# Nanobody mutants against a RelE/ParE family toxin

The target is a type II toxin-antitoxin system RelE/ParE family toxin from Sphaerotilaceae.

Target sequence: MRARWTREARAQLKHQVHYLAERNRQAADRLYLDAHAAADLIARHPEFGRPIDPRVREWGIGREKRYLLRYVPKALVVDIVEFWHTAQERSLPA

Starting nanobody, numbered sequentially along the chain: QVQLAESGGGLVQAGGSLRLSCAASGRTDYLKFMGWFRQAPGKERDFVAGILISYSNTYYADSVKGRFTITRDNYKNTLYLQMDSLKPEDTAVYYCKGMVLNYSTLKFLDVWGQGTLVTVSS

Predicted structure:
Amino acid sequence: MRARWTREARAQLKHQVHYLAERNRQAADRLYLDAHAAADLIARHPEFGRPIDPRVREWGIGREKRYLLRYVPKALVVDIVEFWHTAQERSLPA
Amino acid sequence: QVQLAESGGGLVQAGGSLRLSCAASGRTDYLKFMGWFRQAPGKERDFVAGILISYSNTYYADSVKGRFTITRDNYKNTLYLQMDSLKPEDTAVYYCKGMVLNYSTLKFLDVWGQGTLVTVSS
């Protein structure tokens, strides 16, 4: 099984990496790598994340799990659908 | 390029404890994840516990949460798994896994140790 980042999740990761890079480039590089490491682990073991509803699971990364990654396991792929910092408001329609 | 060597397996009675070690050597600069997986006879290799090295975030399978503790010694590049309250269903070959980032491809290479046997008897 492989990870597939939705367009929205890729933009969210890019936003968080760029936001952090303005303050600490090394931390931003580490976040980028940690996010992809988490995605690869999740693709290999999609059952490890915390279920938040029947289809969506959640995985924490970064210091004190400050970043959250949400994903949907499917037959051949795991869709990474959201990525955000827990102390920041998620970009939502509501 | 990265070599992993496990130790600490053995025979233990139910309720007992063991501590597994996994020493990482070689070019460890891009080693970003280390973890433990286990394979019981006739079963697939299952995740046990892992650590993201940059921030020391830890992750546990539900079946071991509260009983197993993963730690890492930064100076020795050594991963530890403290296994307490062992049960017969914990019997398996335990494998250390590392994930090494290739910056050119942004893909990880999996590195596995040779495994260490843990047998938990009643």

All structures and binding effects described here are computed, not measured.

## M99L and L101I

The CDR3 replacements M99L and L101I are predicted to boost binding, and this mutant becomes the best design so far. Neither original residue holds a steady contact. Leu99 now packs against target Ala37 and Leu41, a nonpolar helical patch suited to an aliphatic side chain, while Ile101 grazes target Leu33. Binder Ser54 also gains a hydrogen bond to target Asp34. The individual contributions are not separated.

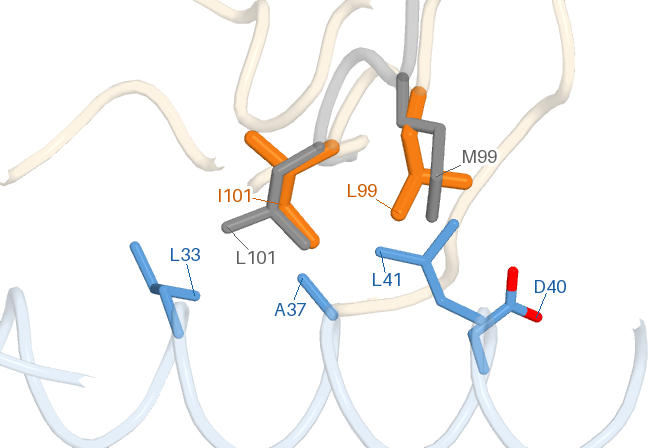
M99L and L101I near target Leu33, Ala37, Asp40 and Leu41, with old side chains gray, new ones orange and target residues blue. In every panel, a dashed line is a polar contact in that particular model; the text counts only contacts that most of the models share.

## L109V

L109V leaves predicted binding essentially unchanged and is not kept. Neither leucine nor valine at this CDR3 position makes lasting contact with the target.

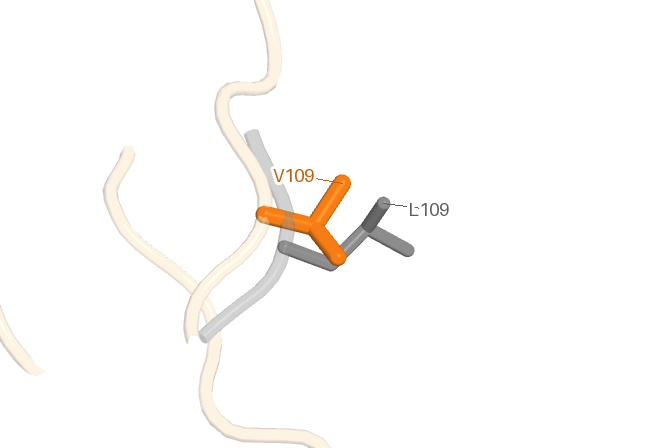
L109V, with no target residue close enough to be drawn.

## L52V, N57Y, T58Q and L99R

With L52V, N57Y and T58Q in CDR2 and L99R in CDR3, predicted binding is much weaker. The mutant has no reliable pose and is discarded. In the best design so far, Leu52 rests on target Trp59 and Ile61, while Asn57 and Thr58 hydrogen-bond to target Gly62 and Lys65, respectively. Arg99 would also bring charge to the nonpolar patch at target Leu41. Any of these changes could be responsible.

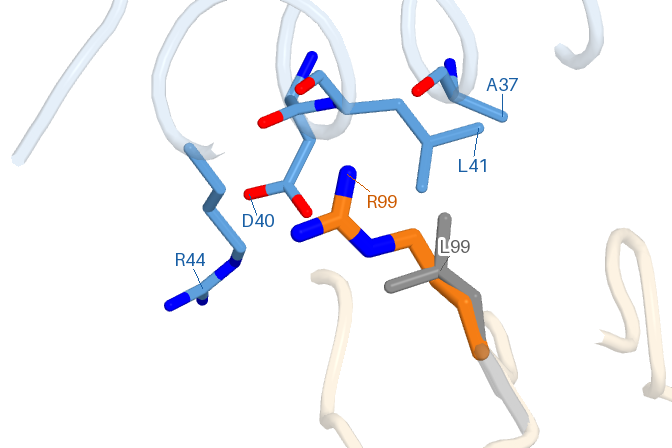
L99R overlaid on the earlier pose, near target Ala37, Asp40, Leu41 and Arg44.

## L52K, S54Q and K97W

The mutant combining L52K, S54Q and K97W underperforms badly in silico and is dropped. No dependable binding mode emerges. Lys52 would put a charge against hydrophobic target Trp59 and Ile61, and Gln54 may be too long to reproduce the serine's bond to target Asp34. Removing Lys97 could ease repulsion from target Arg44, but no benefit is visible in this combination.

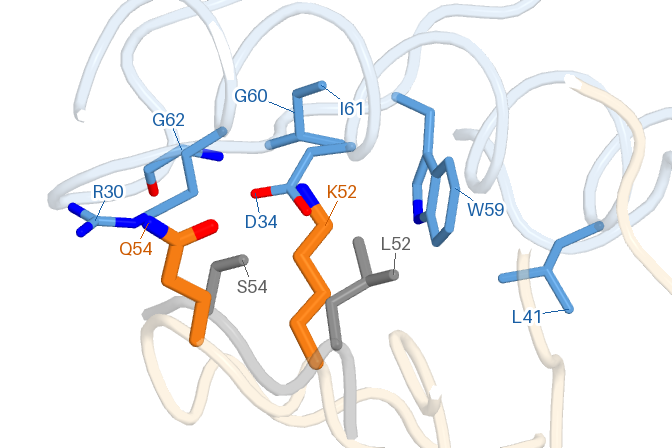
L52K and S54Q overlaid on the earlier pose, near target Arg30, Asp34, Trp59 and Ile61.

## Y55L

Y55L in CDR2 is predicted to diminish binding sharply, so tyrosine stays. Tyr55 lies against the target loop at Gly62 and Arg63, and the leucine mutant cannot be placed with confidence. A flat aromatic ring probably covers this backbone and arginine surface better than a branched side chain.

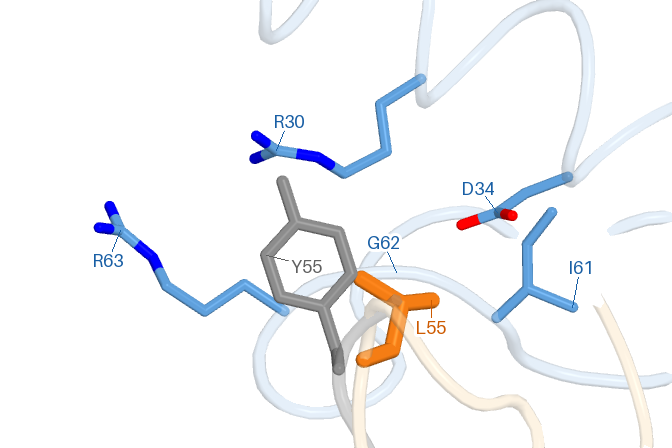
Y55L overlaid on the earlier pose, near target Arg30, Asp34, Gly62 and Arg63.

## K32Q

K32Q in CDR1 gives stronger predicted binding and is carried forward. Lys32 packs on target Leu33, whereas Gln32 lightly touches Leu33, Asp34 and Ala37. Binder Tyr55 also gains a hydrogen bond to the backbone of target Ala27. A neutral amide may suit this partly nonpolar helix face better than a charge, although such light contacts do not fully explain the gain.

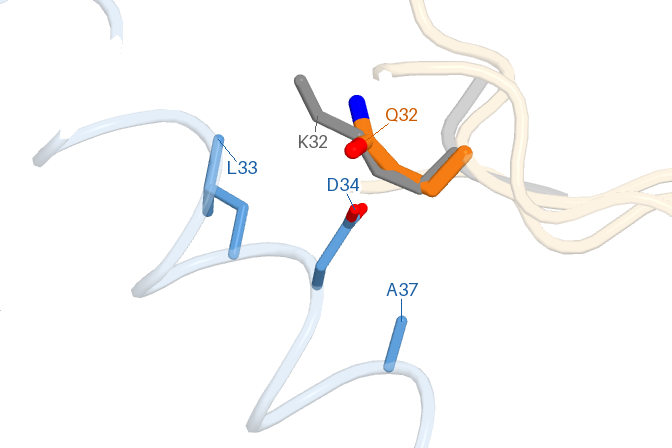
K32Q beside target Leu33, Asp34 and Ala37.

## F33V, S54V and Y59F

Predicted binding is far weaker with F33V in CDR1 plus S54V and Y59F in CDR2, and none is retained. The pose becomes uncertain. Val33 offers less surface than the ring that covers target Leu41 and Phe48. The other replacements each remove a hydroxyl from a hydrogen-bonding residue: Ser54 bonds to target Asp34, and Tyr59 to the backbone of target Gly60. The loss cannot be assigned to one site.

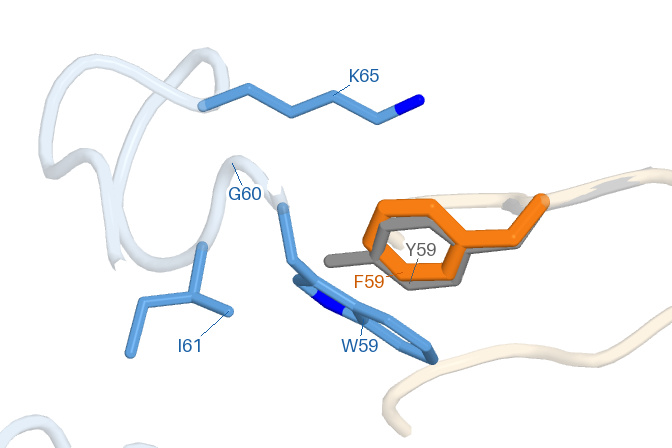
Y59F overlaid on the earlier pose, near target Trp59, Gly60, Ile61 and Lys65.

## Y55F

The Y55F mutant outperforms the best design so far in silico and takes its place. Phe55 gives up the hydrogen bond to target Ala27 but still packs on target Arg30, Gly62 and Arg63. Taken with Y55L, this suggests that the ring is what matters. The hydroxyl may cost more to strip of water than its bond repays.

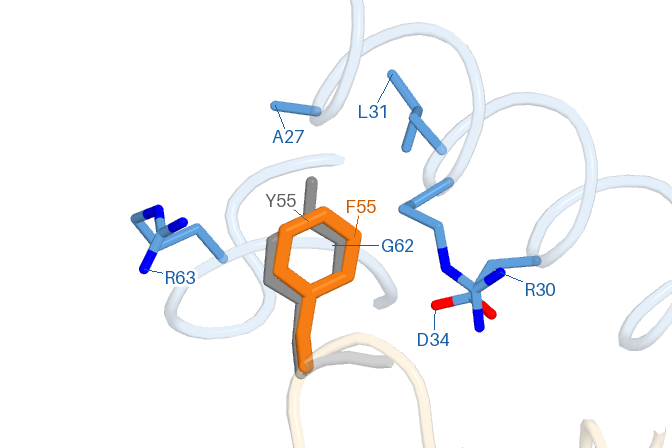
Y55F among target Ala27, Arg30, Leu31, Gly62 and Arg63.

## Q32K and S54G

Together, Q32K and S54G are predicted to diminish binding greatly, and both are set aside. No convincing pose is found. Lysine reverses the earlier favorable replacement, while glycine removes the serine side chain that sits by target Arg30 and Asp34. Earlier designs have a defined pose with Lys32, so that reversion alone seems insufficient to explain the result.

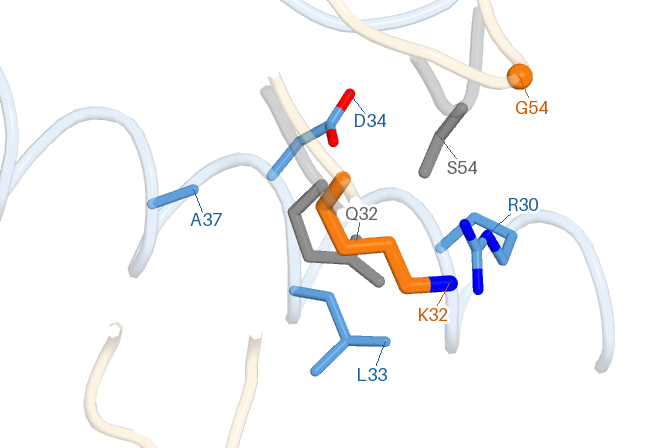
S54G and Q32K overlaid on the earlier pose, near target Arg30, Leu33, Asp34 and Ala37.

## Q32W, Y103D and F108N

Combining Q32W in CDR1 with Y103D and F108N in CDR3 makes predicted binding much weaker. The mutant lacks a trustworthy pose and is not kept. Trp32 may crowd the target helix, and Asp103 puts a charge where tyrosine brushes target Leu33. Asn108 replaces a hydrophobic ring spanning target His36, Ala37 and Asp40 with a small polar group. These possible causes remain unresolved.

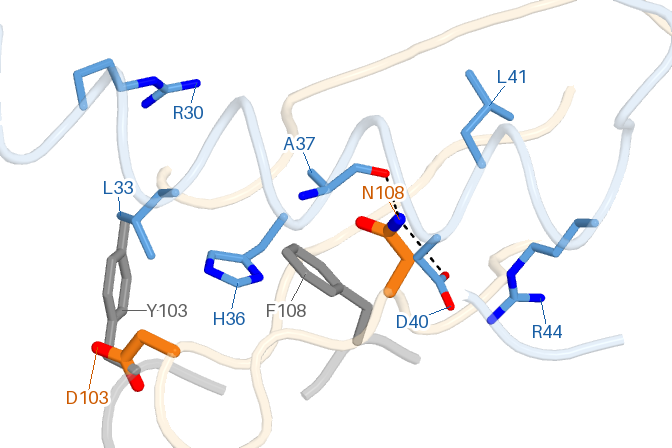
F108N and Y103D near target Leu33, His36, Ala37 and Asp40.

## Y59H and D110N

The pair Y59H in CDR2 and D110N in CDR3 underperforms by a wide margin in silico and is discarded. Its orientation on the target is uncertain. Histidine is shorter than Tyr59, which packs on target Trp59 and Lys65 and bonds to the Gly60 backbone. Neutral Asn110 would avoid repulsion from target Asp40 but cannot form the salt bridge to target Arg44. Either replacement could account for the drop.

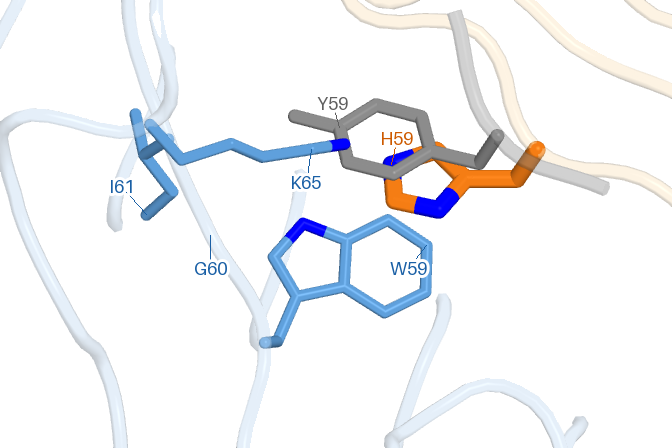
Y59H near target Trp59, Gly60, Ile61 and Lys65.

## I53L, S54G and N57T

The CDR2 replacements I53L, S54G and N57T are predicted to boost binding, and all enter the best design so far. Leu53 just reaches target Asp34, and Thr57 keeps the asparagine's contacts with target Gly62 and Lys65. Binder Gly54 and Phe55 both hydrogen-bond to Asp34 through their backbones, and Phe55 adds packing on target Ala27. Elsewhere, binder Phe108 gains a backbone bond to target Arg44, while binder Phe37 leaves target Phe48.

Glycine may let the loop present its backbone to the carboxylate. Because S54G also occurs in the much weaker mutant with Q32K, its effect appears to depend on the accompanying residues.

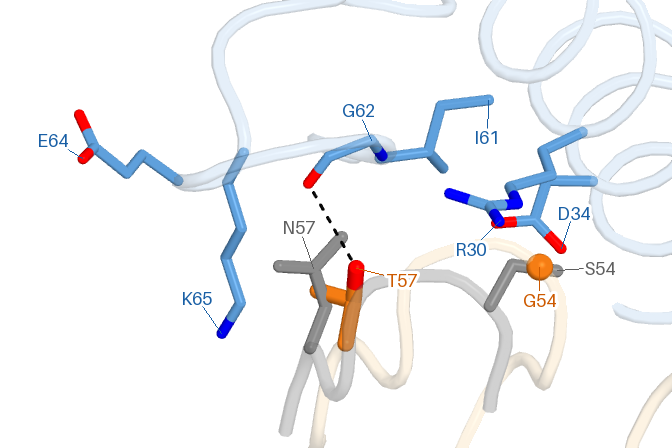
N57T and S54G near target Arg30, Asp34, Gly62 and Lys65.

## Y30G

Y30G in CDR1 has no appreciable effect on predicted binding and is not adopted here. Neither residue steadily contacts the target. Binder Phe37 regains target Phe48, and binder Phe108 loses its backbone bond to target Arg44, with no evident net consequence.

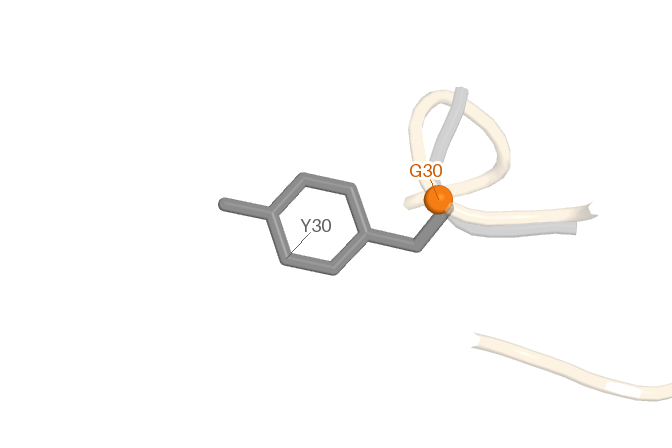
Y30G, with no target residue within drawing range.

## G54K and L99F

G54K with L99F yields far weaker predicted binding, so Gly54 and Leu99 remain. The complex has no well-defined pose. Lysine could in principle pair with target Asp34, but it may disturb the backbone bonding there and approach positively charged target Arg30. Phenylalanine may be too bulky where Leu99 meets target Asp40 and Leu41. Neither replacement is tested alone.

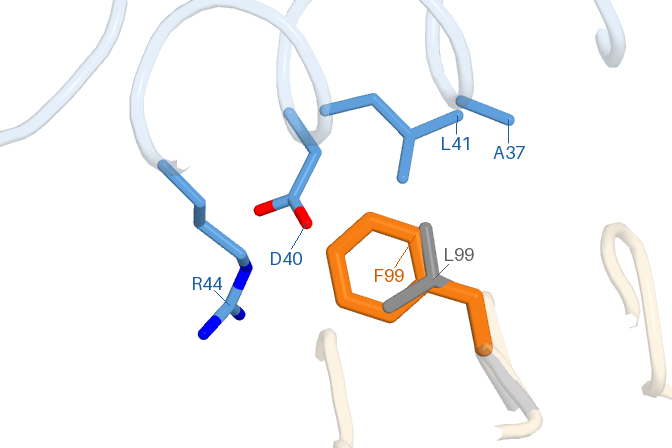
L99F overlaid on the earlier pose, near target Ala37, Asp40, Leu41 and Arg44.

## I101V

The I101V mutant performs about the same in silico, and isoleucine is retained. The shorter side chain loses a marginal contact with target Leu33, while binder Phe37 recovers target Phe48. The extra methyl group seems to contribute little in this background.

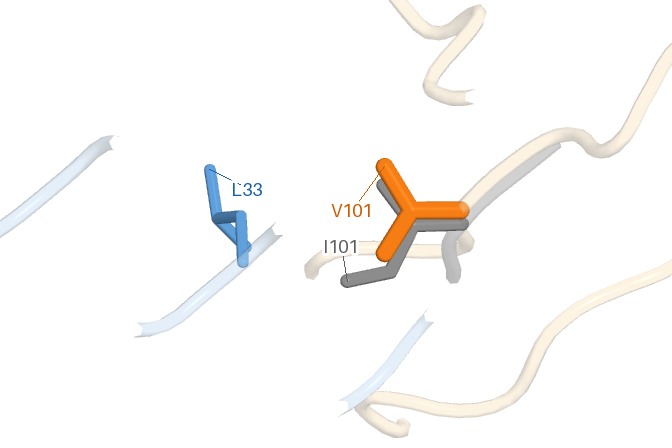
I101V beside target Leu33.

## Y30G, S56G, Y103R and F108I

Predicted binding is stronger with Y30G, S56G, Y103R and F108I, and this mutant becomes the best design so far. Positions 30 and 56 make no steady contact before or after. Arg103 packs on target Leu33 more fully than tyrosine, presumably through its aliphatic stem. Ile108 keeps only target Asp40 among the phenylalanine's partners.

Binder Gln32 gains a hydrogen bond to target Asp34 and packing on Ala37, and binder Ile101 settles against Leu33. Binder Asp110 loses its unfavorable proximity to Asp40 and its packing on target Arg44, but keeps the salt bridge. A better fit along the helix may underlie the gain, though no single replacement can be credited.

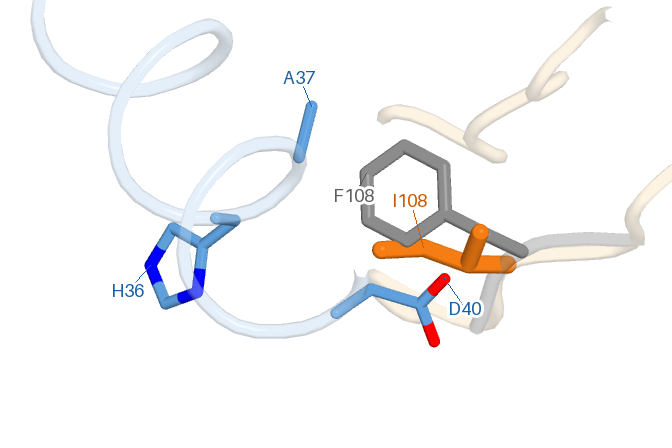
F108I near target His36, Ala37 and Asp40.

## T57E

T57E in CDR2 is predicted to diminish binding, and threonine stays. Glu57 forms a salt bridge with target Lys65, bonds to the Glu64 backbone and packs along the loop from Gly62 to Lys65. However, the hydrogen bond to the Gly62 backbone disappears, binder Leu52 leaves target Trp59, and binder Asp110 again approaches target Asp40. The backbone bond, which both asparagine and threonine provide, may be worth more than the new charge pair.

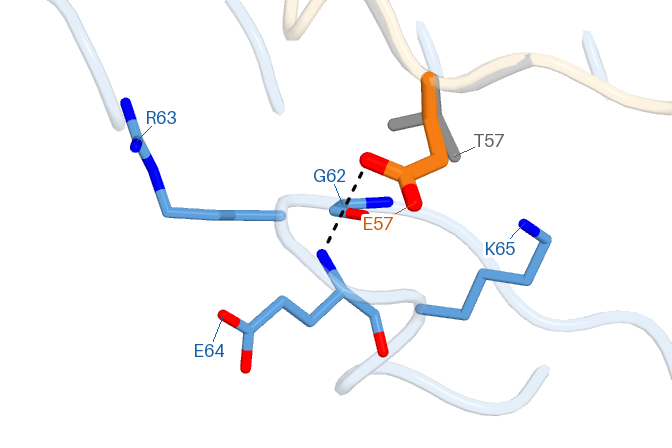
T57E beside target Gly62, Arg63, Glu64 and Lys65.

## Q32P, I101L, L106G and I108F

The mutant carrying Q32P, I101L, L106G and I108F underperforms heavily in silico and is not kept. Pro32 still packs on target Leu33 and Ala37 but cannot donate a hydrogen bond to Asp34. Gly106 gives up the leucine's contacts with target Tyr32 and His36. Leu101 only skims Leu33, binder Arg103 loses it, and binder Leu52 loses target Trp59. Phe108 regains target His36 and Ala37, apparently too little to offset these combined losses.

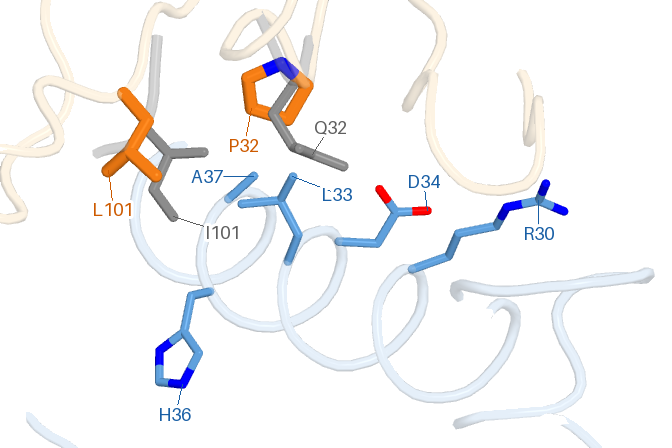
Q32P and I101L near target Arg30, Leu33, Asp34 and Ala37.

## The final design

The best design overall carries Y30G, K32Q, I53L, S54G, Y55F, S56G, N57T, M99L, L101I, Y103R and F108I. Its predicted binding is much stronger than that of the starting nanobody, and its interface is modelled with confidence.

Final sequence: QVQLAESGGGLVQAGGSLRLSCAASGRTDGLQFMGWFRQAPGKERDFVAGILLGFGTTYYADSVKGRFTITRDNYKNTLYLQMDSLKPEDTAVYYCKGLVINRSTLKILDVWGQGTLVTVSS

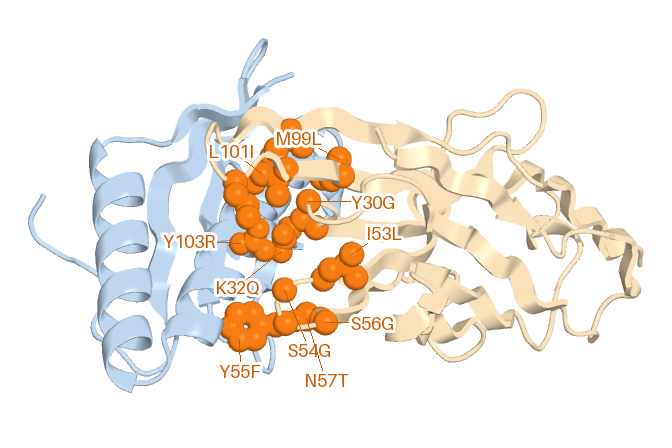
The final complex, with the target pale blue, the binder pale orange and side chains that differ from the start as orange spheres.

## What the predictions favor

At the target's strand and adjoining loop, the predictions favor an aromatic ring at binder position 55, preferably phenylalanine, against Arg30, Gly62 and Arg63. Position 57 suits a small neutral polar residue that bonds to the Gly62 backbone. Binder Leu52 and Tyr59 cover target Trp59, with Tyr59 and Thr58 adding hydrogen bonds to Gly60 and Lys65.

Along the target helix, Asp34 accepts hydrogen bonds from binder Gln32 and the backbones of Gly54 and Phe55. The surrounding surface takes mostly nonpolar packing from binder Phe33, Leu99, Ile101, Leu106, Ile108 and probably the stem of Arg103. Binder Asp110 pairs with target Arg44, and framework Phe37 and Phe47 rest on target His45 and Phe48. The replacements tried alone at binder positions 30, 101 and 109 make little difference.

The clearest residues to avoid in the binder are Leu55, Glu57 and, relative to glutamine, Lys32. Combined mutants also argue, less directly, against side chains larger than serine at 54, arginine or phenylalanine at 99, and changes to Leu52, Tyr59, Leu106 or Asp110.